# A helical minibinder on a glutaredoxin-domain protein

The binder covered a mixed surface on a glutaredoxin domain-containing protein from Alteribacter. Short helical stretches of the target offered hydrophobic side chains alongside charged ones, and neighbouring loops exposed backbone groups for hydrogen bonding. All structures and binding outcomes here were computed, and none was measured in an assay.

Target sequence: MSSHQSPGMDVNGIPEQTLIVLPGCHKCAHAMRHLYKQGISFTAVTVFEEPHLLKQVPLDFRIEGMPLFYSNETYYPYKDIIQM

Starting binder, 93 residues: SPEVLRRYKRQFDEKIDRAPDGELRNLIAFKVSIQQLEDDGDDETLARALRRGARALAEIRALSSDPALVALAGGMFRLVIAENPRVRRLLRQ

Computed backbone of the complex, before any changes:
Amino acid sequence: MSSHQSPGMDVNGIPEQTLIVLPGCHKCAHAMRHLYKQGISFTAVTVFEEPHLLKQVPLDFRIEGMPLFYSNETYYPYKDIIQM
Amino acid sequence: SPEVLRRYKRQFDEKIDRAPDGELRNLIAFKVSIQQLEDDGDDETLARALRRGARALAEIRALSSDPALVALAGGMFRLVIAENPRVRRLLRQ
């Protein structure tokens, strides 16, 4: 019996180069400036716009807090973003 | 204590994983409020986080059937406020 998963509406997947942020977050602002200066494309999504996104994030990354950058099938917390 | 709050945050995130869909938005609002209360944001952001966190906690207390979640959220809110002098200052207003 084959899976009925659809890549276009993969609710278990986060789009490539998604930066999950929250309002008034200094680390989030710094991460965005850094990615911009490195020429790395991203789409910023506040956690309130897409609450189910956070539930898809593995726990070990979730407890690091925002920002979280999804790229290359993994998550980068703040300390890793600013080293990109 | 920062270590106690960190442990509570992990336990809270575990509760999010098992949360019914109808509770998810409120639990995330609480989680975000805790992070904003820990961050070195401006007074406006802290005040909004305080109001959002209190509202979310009240909803957890009113609607949750999980006494461990209720106790955990209450403890987290109390700890983050106790550990931030700027938040305590805002509460006096």

Each round made one swap in the binder and compared it with the baseline, the best design up to that point.

## 1. Gln35Lys

With Gln35Lys in helix 2, the binder was predicted to bind far worse. The glutamine had rested against the target's Leu22 and Gly65 and hydrogen-bonded to the backbone of Met66. The variant could not be placed reliably, but a charged amine may be a poor substitute for a neutral amide against this loop.

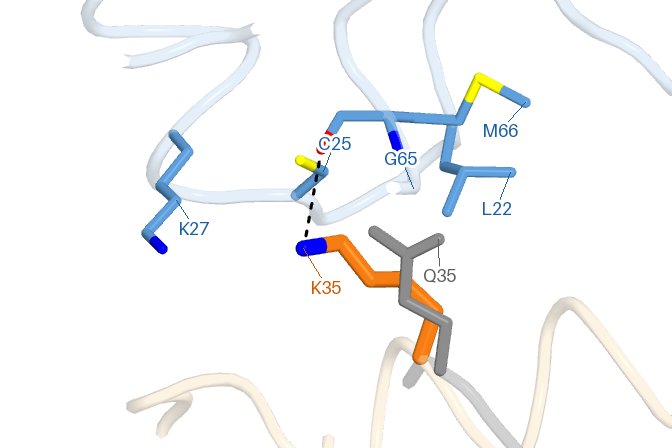
Gln35Lys near the target's Leu22, Gly65 and Met66, with the old side chain gray, the new one orange and target residues blue. Only one of the repeated predictions is pictured each time, with dashes for its possible hydrogen bonds; the text counts only contacts that most of the models share.

## 2. Asp17Glu

Asp17Glu, in helix 1, was also predicted to bind much worse. Aspartate had formed a salt bridge with the target's Arg62, whereas the variant's position was uncertain. Glutamate keeps the charge and adds one methylene, so reach and geometry probably mattered.

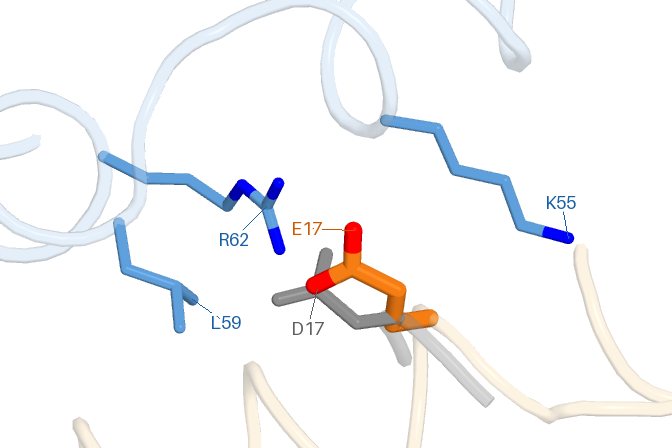
Asp17Glu beside the target's Lys55, Leu59 and Arg62.

## 3. Asp17Leu

Asp17Leu made predicted binding far worse and yielded no dependable complex. Leucine branches at the same carbon as aspartate but cannot pair with the charge of the target's Arg62. Similar shape alone appeared insufficient.

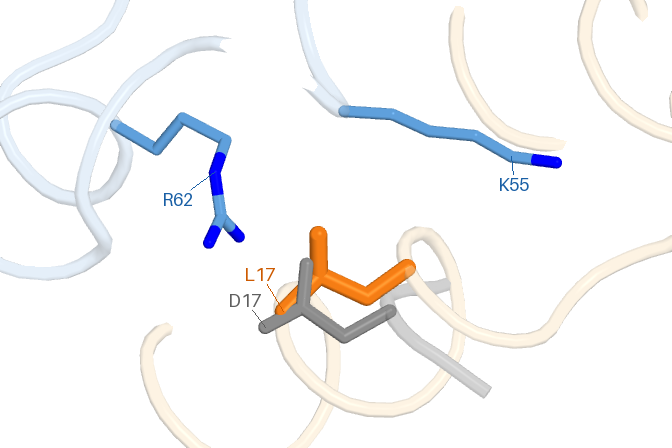
Asp17Leu with the target's Lys55 and Arg62.

## 4. Asp13Met

The helix 1 swap Asp13Met was predicted to bind worse. Asp13 had touched the target's Leu59, Arg62 and Ile63, holding Arg62 through both a salt bridge and a backbone hydrogen bond. Methionine's contacts remained unresolved; giving up an acid near the arginine may have outweighed any added hydrophobic surface.

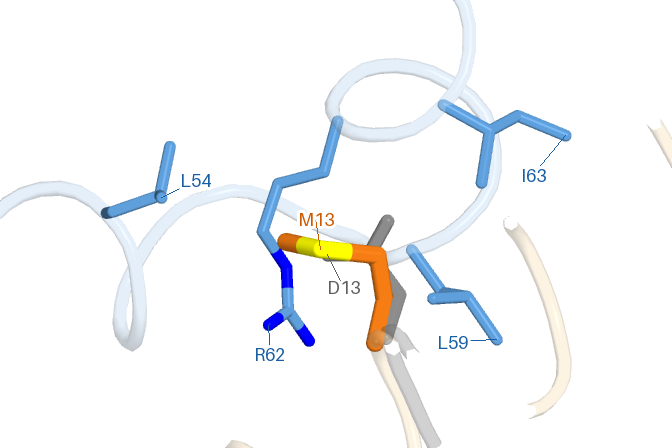
Asp13Met among the target's Leu59, Arg62 and Ile63.

## 5. Arg25Phe

Predicted binding became much worse with Arg25Phe in helix 2. The arginine had only grazed the target's Phe48 and Pro51, and no trustworthy arrangement emerged for the variant. Such light contacts did not explain so large a loss.

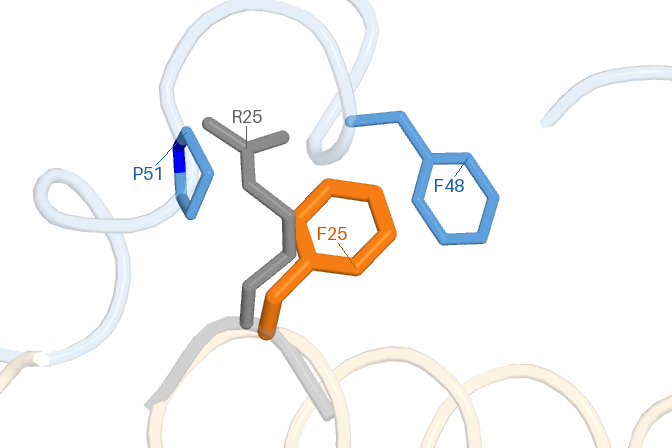
Arg25Phe near the target's Phe48 and Pro51.

## 6. Leu24Lys

Leu24Lys, also in helix 2, was predicted to bind far worse. Leucine had lain against the target's His52 and Lys55. The variant's placement was unclear, though replacing a nonpolar contact with a positive charge beside Lys55 could plausibly cause repulsion.

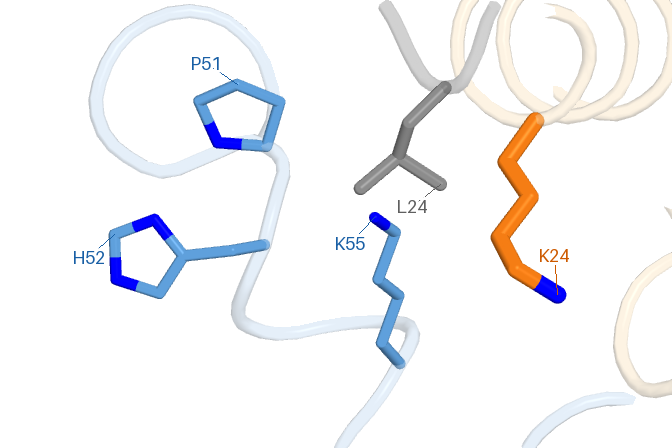
Leu24Lys beside the target's Pro51, His52 and Lys55.

## 7. Ile16Asp

For Ile16Asp in helix 1, the prediction was much worse binding. Isoleucine had made only marginal contact with the target's Lys55 and Arg62. An acid might seem suited to those neighbours, yet no reliable complex resulted. The position may need a hydrophobic residue to support the binder's own fold.

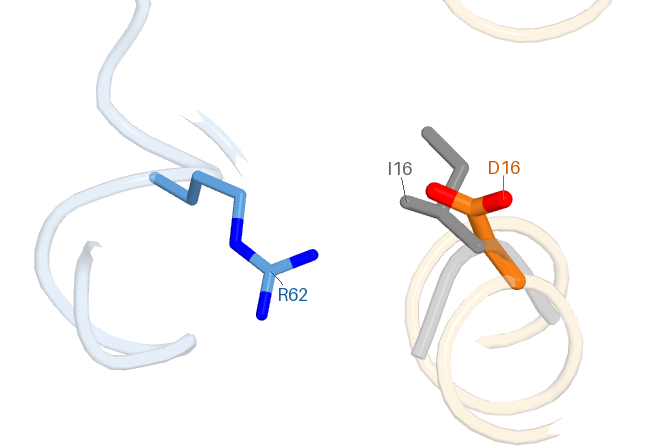
Ile16Asp, overlaid on the earlier design's pose, with the target's Arg62.

## 8. Glu14Gly

Glu14Gly was predicted to bind worse. This helix 1 glutamate had leaned on the target's Leu59, while the variant's position was left in doubt. Glycine removes that side chain and can loosen a helix, and either effect could have contributed.

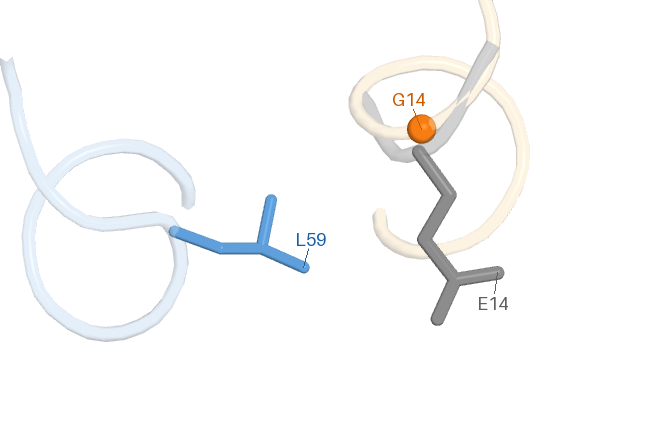
Glu14Gly next to the target's Leu59.

## 9. Asp17Trp

With Asp17Trp, predicted binding was worse, and the complex could not be modelled with confidence. A large aromatic ring apparently did not make up for the salt bridge to the target's Arg62. The loss was smaller than with glutamate or leucine, so bulk alone did not explain this position.

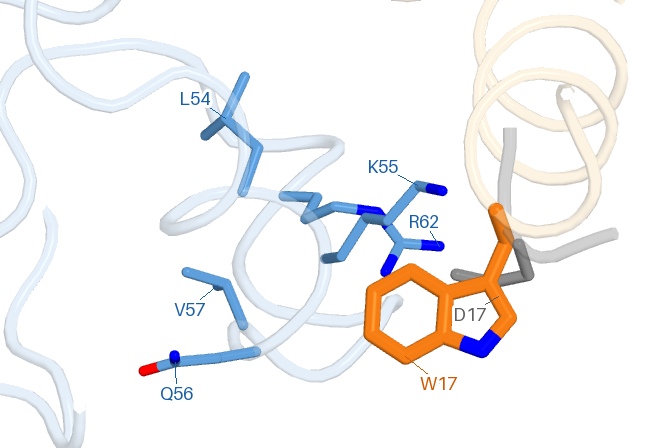
Asp17Trp near the target's Leu54, Lys55 and Arg62.

## 10. Arg10Asn

Arg10Asn, in helix 1, was likewise predicted to bind worse. Arginine had paired with the target's Asp60 and lain along Ile63. The new contacts were uncertain, but short, neutral asparagine probably lacked both the reach and the charge for these roles.

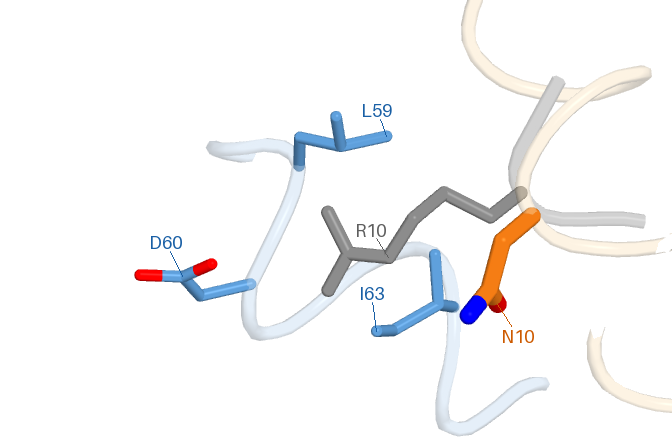
Arg10Asn with the target's Leu59, Asp60 and Ile63.

## 11. Ile28Val

Ile28Val, in helix 2, was predicted to bind better and became the baseline. Valine met the same target residues as isoleucine: Val47, Pro51 and Leu54. Since the partners were unchanged, the gain may have come from an easier fit against this hydrophobic patch with one carbon fewer.

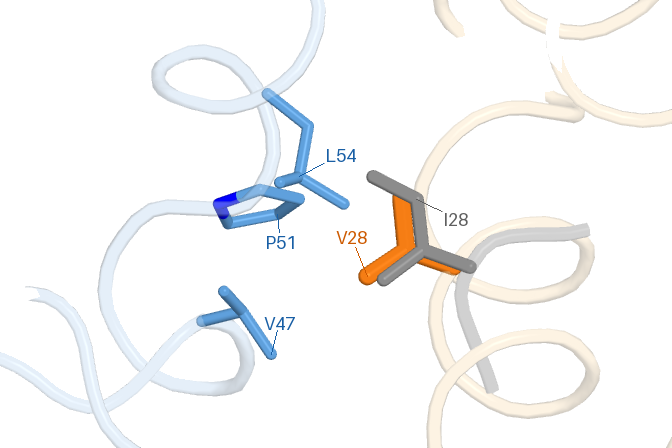
Ile28Val against the target's Val47, Pro51 and Leu54.

## 12. Asp17Pro

On the Val28 baseline, Asp17Pro was predicted to bind far worse, with no credible placement. Proline cannot form aspartate's salt bridge to the target's Arg62. It also lacks a backbone NH and may have distorted helix 1.

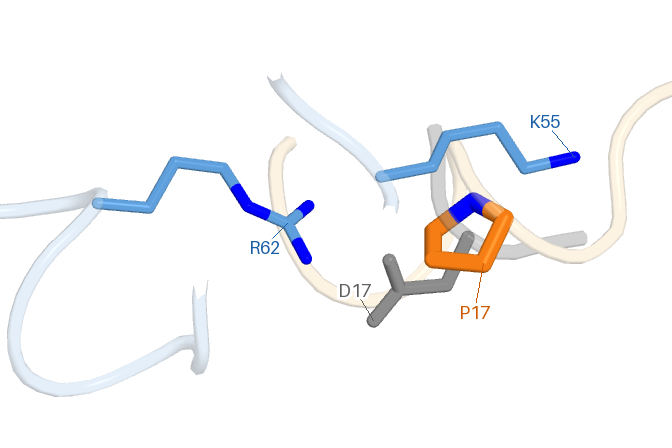
Asp17Pro, overlaid on the earlier design's pose, with the target's Lys55 and Arg62.

## 13. Ile16Leu

Ile16Leu gave better predicted binding and was carried forward with Val28. Leucine settled against the target's Lys55, which isoleucine had only brushed. It branches farther from the backbone, which may have helped it reach the lysine's hydrocarbon stem while remaining hydrophobic.

Elsewhere, the binder's Arg6 gained contact with the target's Ile63 and a salt bridge to Glu64, and the binder's Asp40 gained a backbone hydrogen bond to His26. The binder's Asp13 lost both polar links to Arg62, and its Arg25 lost a hydrogen bond to the Phe48 backbone. The benefit therefore need not have been purely local.

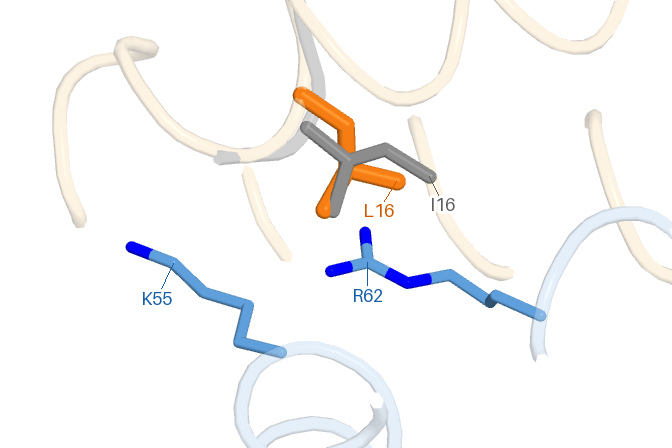
Ile16Leu beside the target's Lys55 and Arg62.

## 14. Gln35Val

The Gln35Val variant was predicted to bind much worse. Valine still touched the target's Leu22 and Met66 but lost Gly65 and the hydrogen bond to the Met66 backbone. New contacts from the binder's Asp39 and Thr45 to the target's Gly24–His26 stretch did not compensate. Together with round 1, this suggested a need for glutamine's long, neutral, polar side chain.

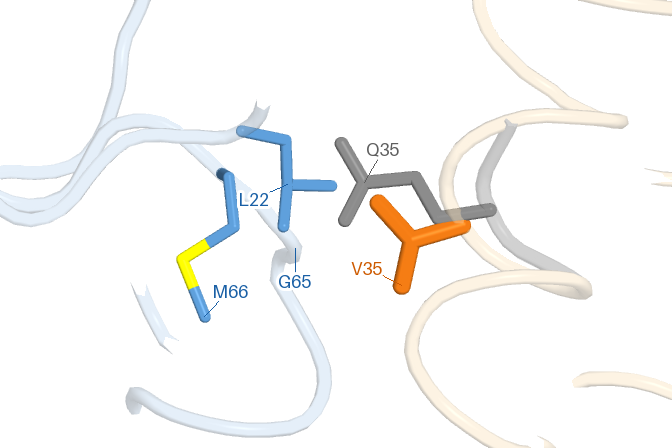
Gln35Val with the target's Leu22, Gly65 and Met66.

## 15. Asp17Ala

Asp17Ala led to worse predicted binding. Aspartate had made a salt bridge with the target's Arg62 and a backbone hydrogen bond to Lys55; alanine scarcely reached either. The binder's Arg10 and Asp13 gained contacts, while Arg6 and Leu16 lost theirs. Every replacement tried for Asp17 had fallen short, pointing to a preference for a short acid.

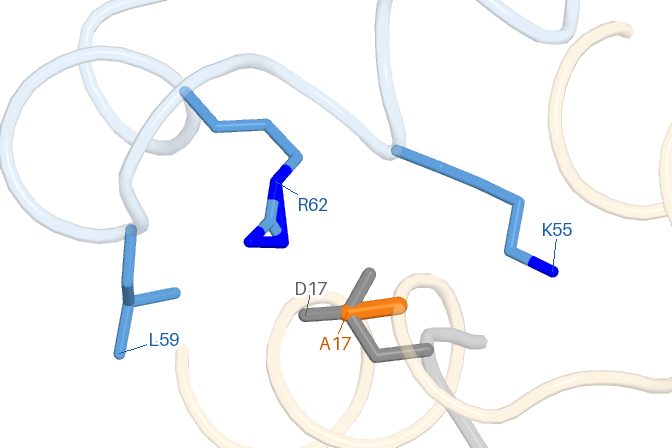
Asp17Ala near the target's Lys55, Leu59 and Arg62.

## 16. Arg6Trp

Arg6Trp, in helix 1, was predicted to bind worse. Tryptophan kept the contact with the target's Ile63 but gave up the salt bridge to Glu64. That loss may have contributed, and the design fell behind even though the binder's Asp13 regained its polar links to Arg62.

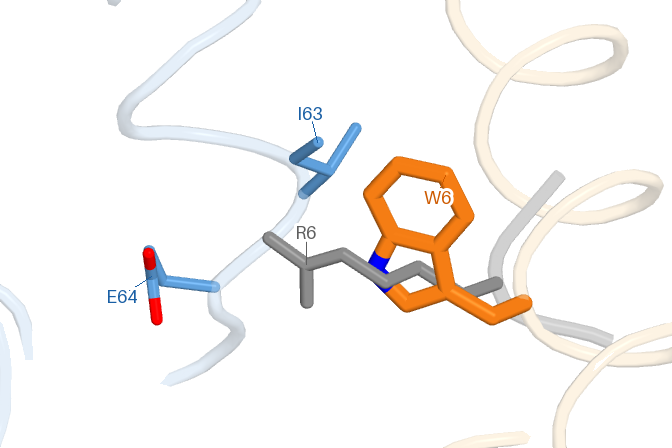
Arg6Trp beside the target's Ile63 and Glu64.

## 17. Val28Phe

Far worse binding was predicted for Val28Phe. The ring kept the target's Pro51 and Leu54 but traded Val47 for Lys55, and the binder's Asp13 shifted its packing from Arg62 to Leu59. With valine ahead of both isoleucine and phenylalanine, this patch seemed to have little room to spare.

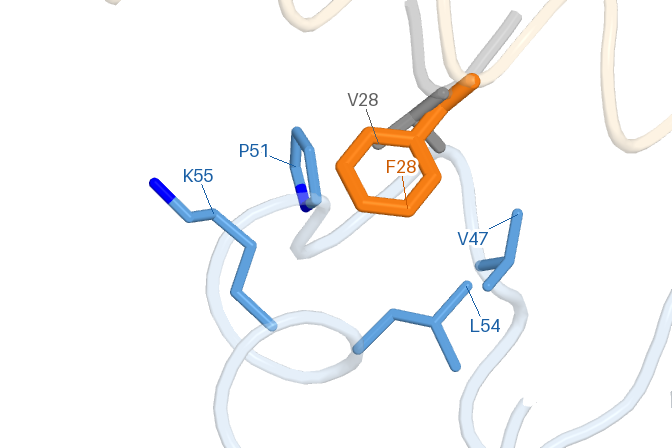
Val28Phe among the target's Val47, Pro51, Leu54 and Lys55.

## 18. Val32Gly

Val32Gly, in helix 2, was predicted to bind far better and became the baseline. Valine had pressed against the target's Leu22 and Phe48, whereas glycine only skimmed those residues and Met66. The binder's Asp13 recovered its contact with Leu59 and both polar links to Arg62, while Arg6 lost Ile63 and Glu64. Removing the side chain may have let the helix seat more comfortably, although the contacts alone did not account for the size of the gain.

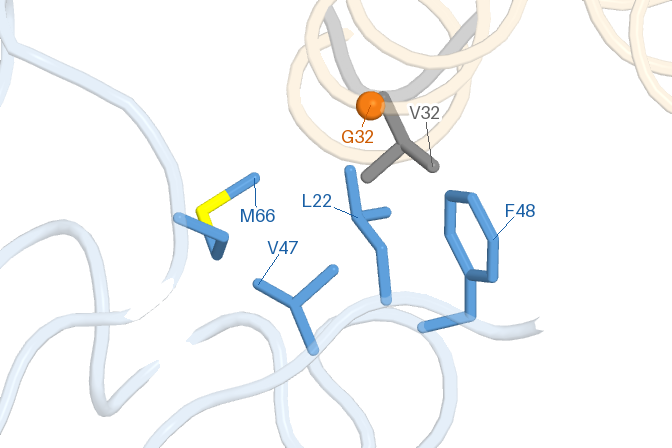
Val32Gly facing the target's Leu22, Val47, Phe48 and Met66.

## What this target wants from a binder

The best design combined Ile16Leu, Ile28Val and Val32Gly. It was predicted to bind far better than the starting binder, and its interface was modelled with confidence.

Final sequence: SPEVLRRYKRQFDEKLDRAPDGELRNLVAFKGSIQQLEDDGDDETLARALRRGARALAEIRALSSDPALVALAGGMFRLVIAENPRVRRLLRQ

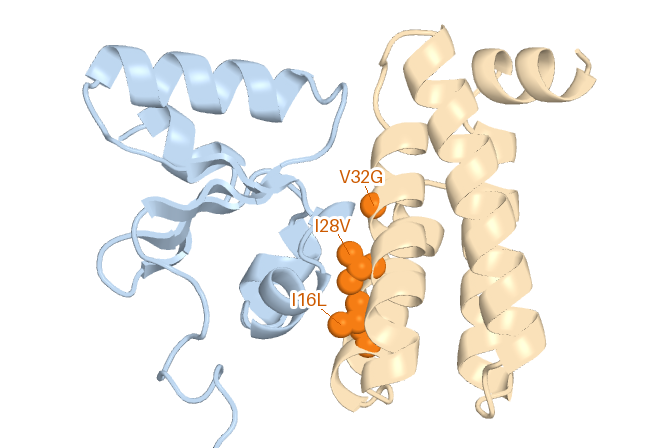
The final complex, with the target pale blue, the binder pale orange and side chains that differ from the start as orange spheres.

Along binder helix 1, the predictions favored complementary charges: Asp13 and especially the short Asp17 for the target's Arg62, and Arg10 for its Asp60. They also favored keeping Glu14 against the target's Leu59. Arg6 was preferred to tryptophan, although its salt bridge was absent from the final complex.

Around the target's Lys55, the models favored leucines at binder positions 16 and 24. Along helix 2, they preferred little bulk facing the hydrophobic surface: Val28 against the target's Val47, Pro51 and Leu54, and Gly32 opposite Leu22 and Phe48. The binder's Gln35 supplied a neutral amide for the target's Met66 backbone, and Arg25 reached the backbone of Phe48.

The predictions argued against an aspartate at binder position 16, a lysine at 24, phenylalanine at 25 or 28, and replacing Asp17 or Gln35. Overall, they favored keeping the polar anchors while trimming or reshaping the hydrophobic side chains between them.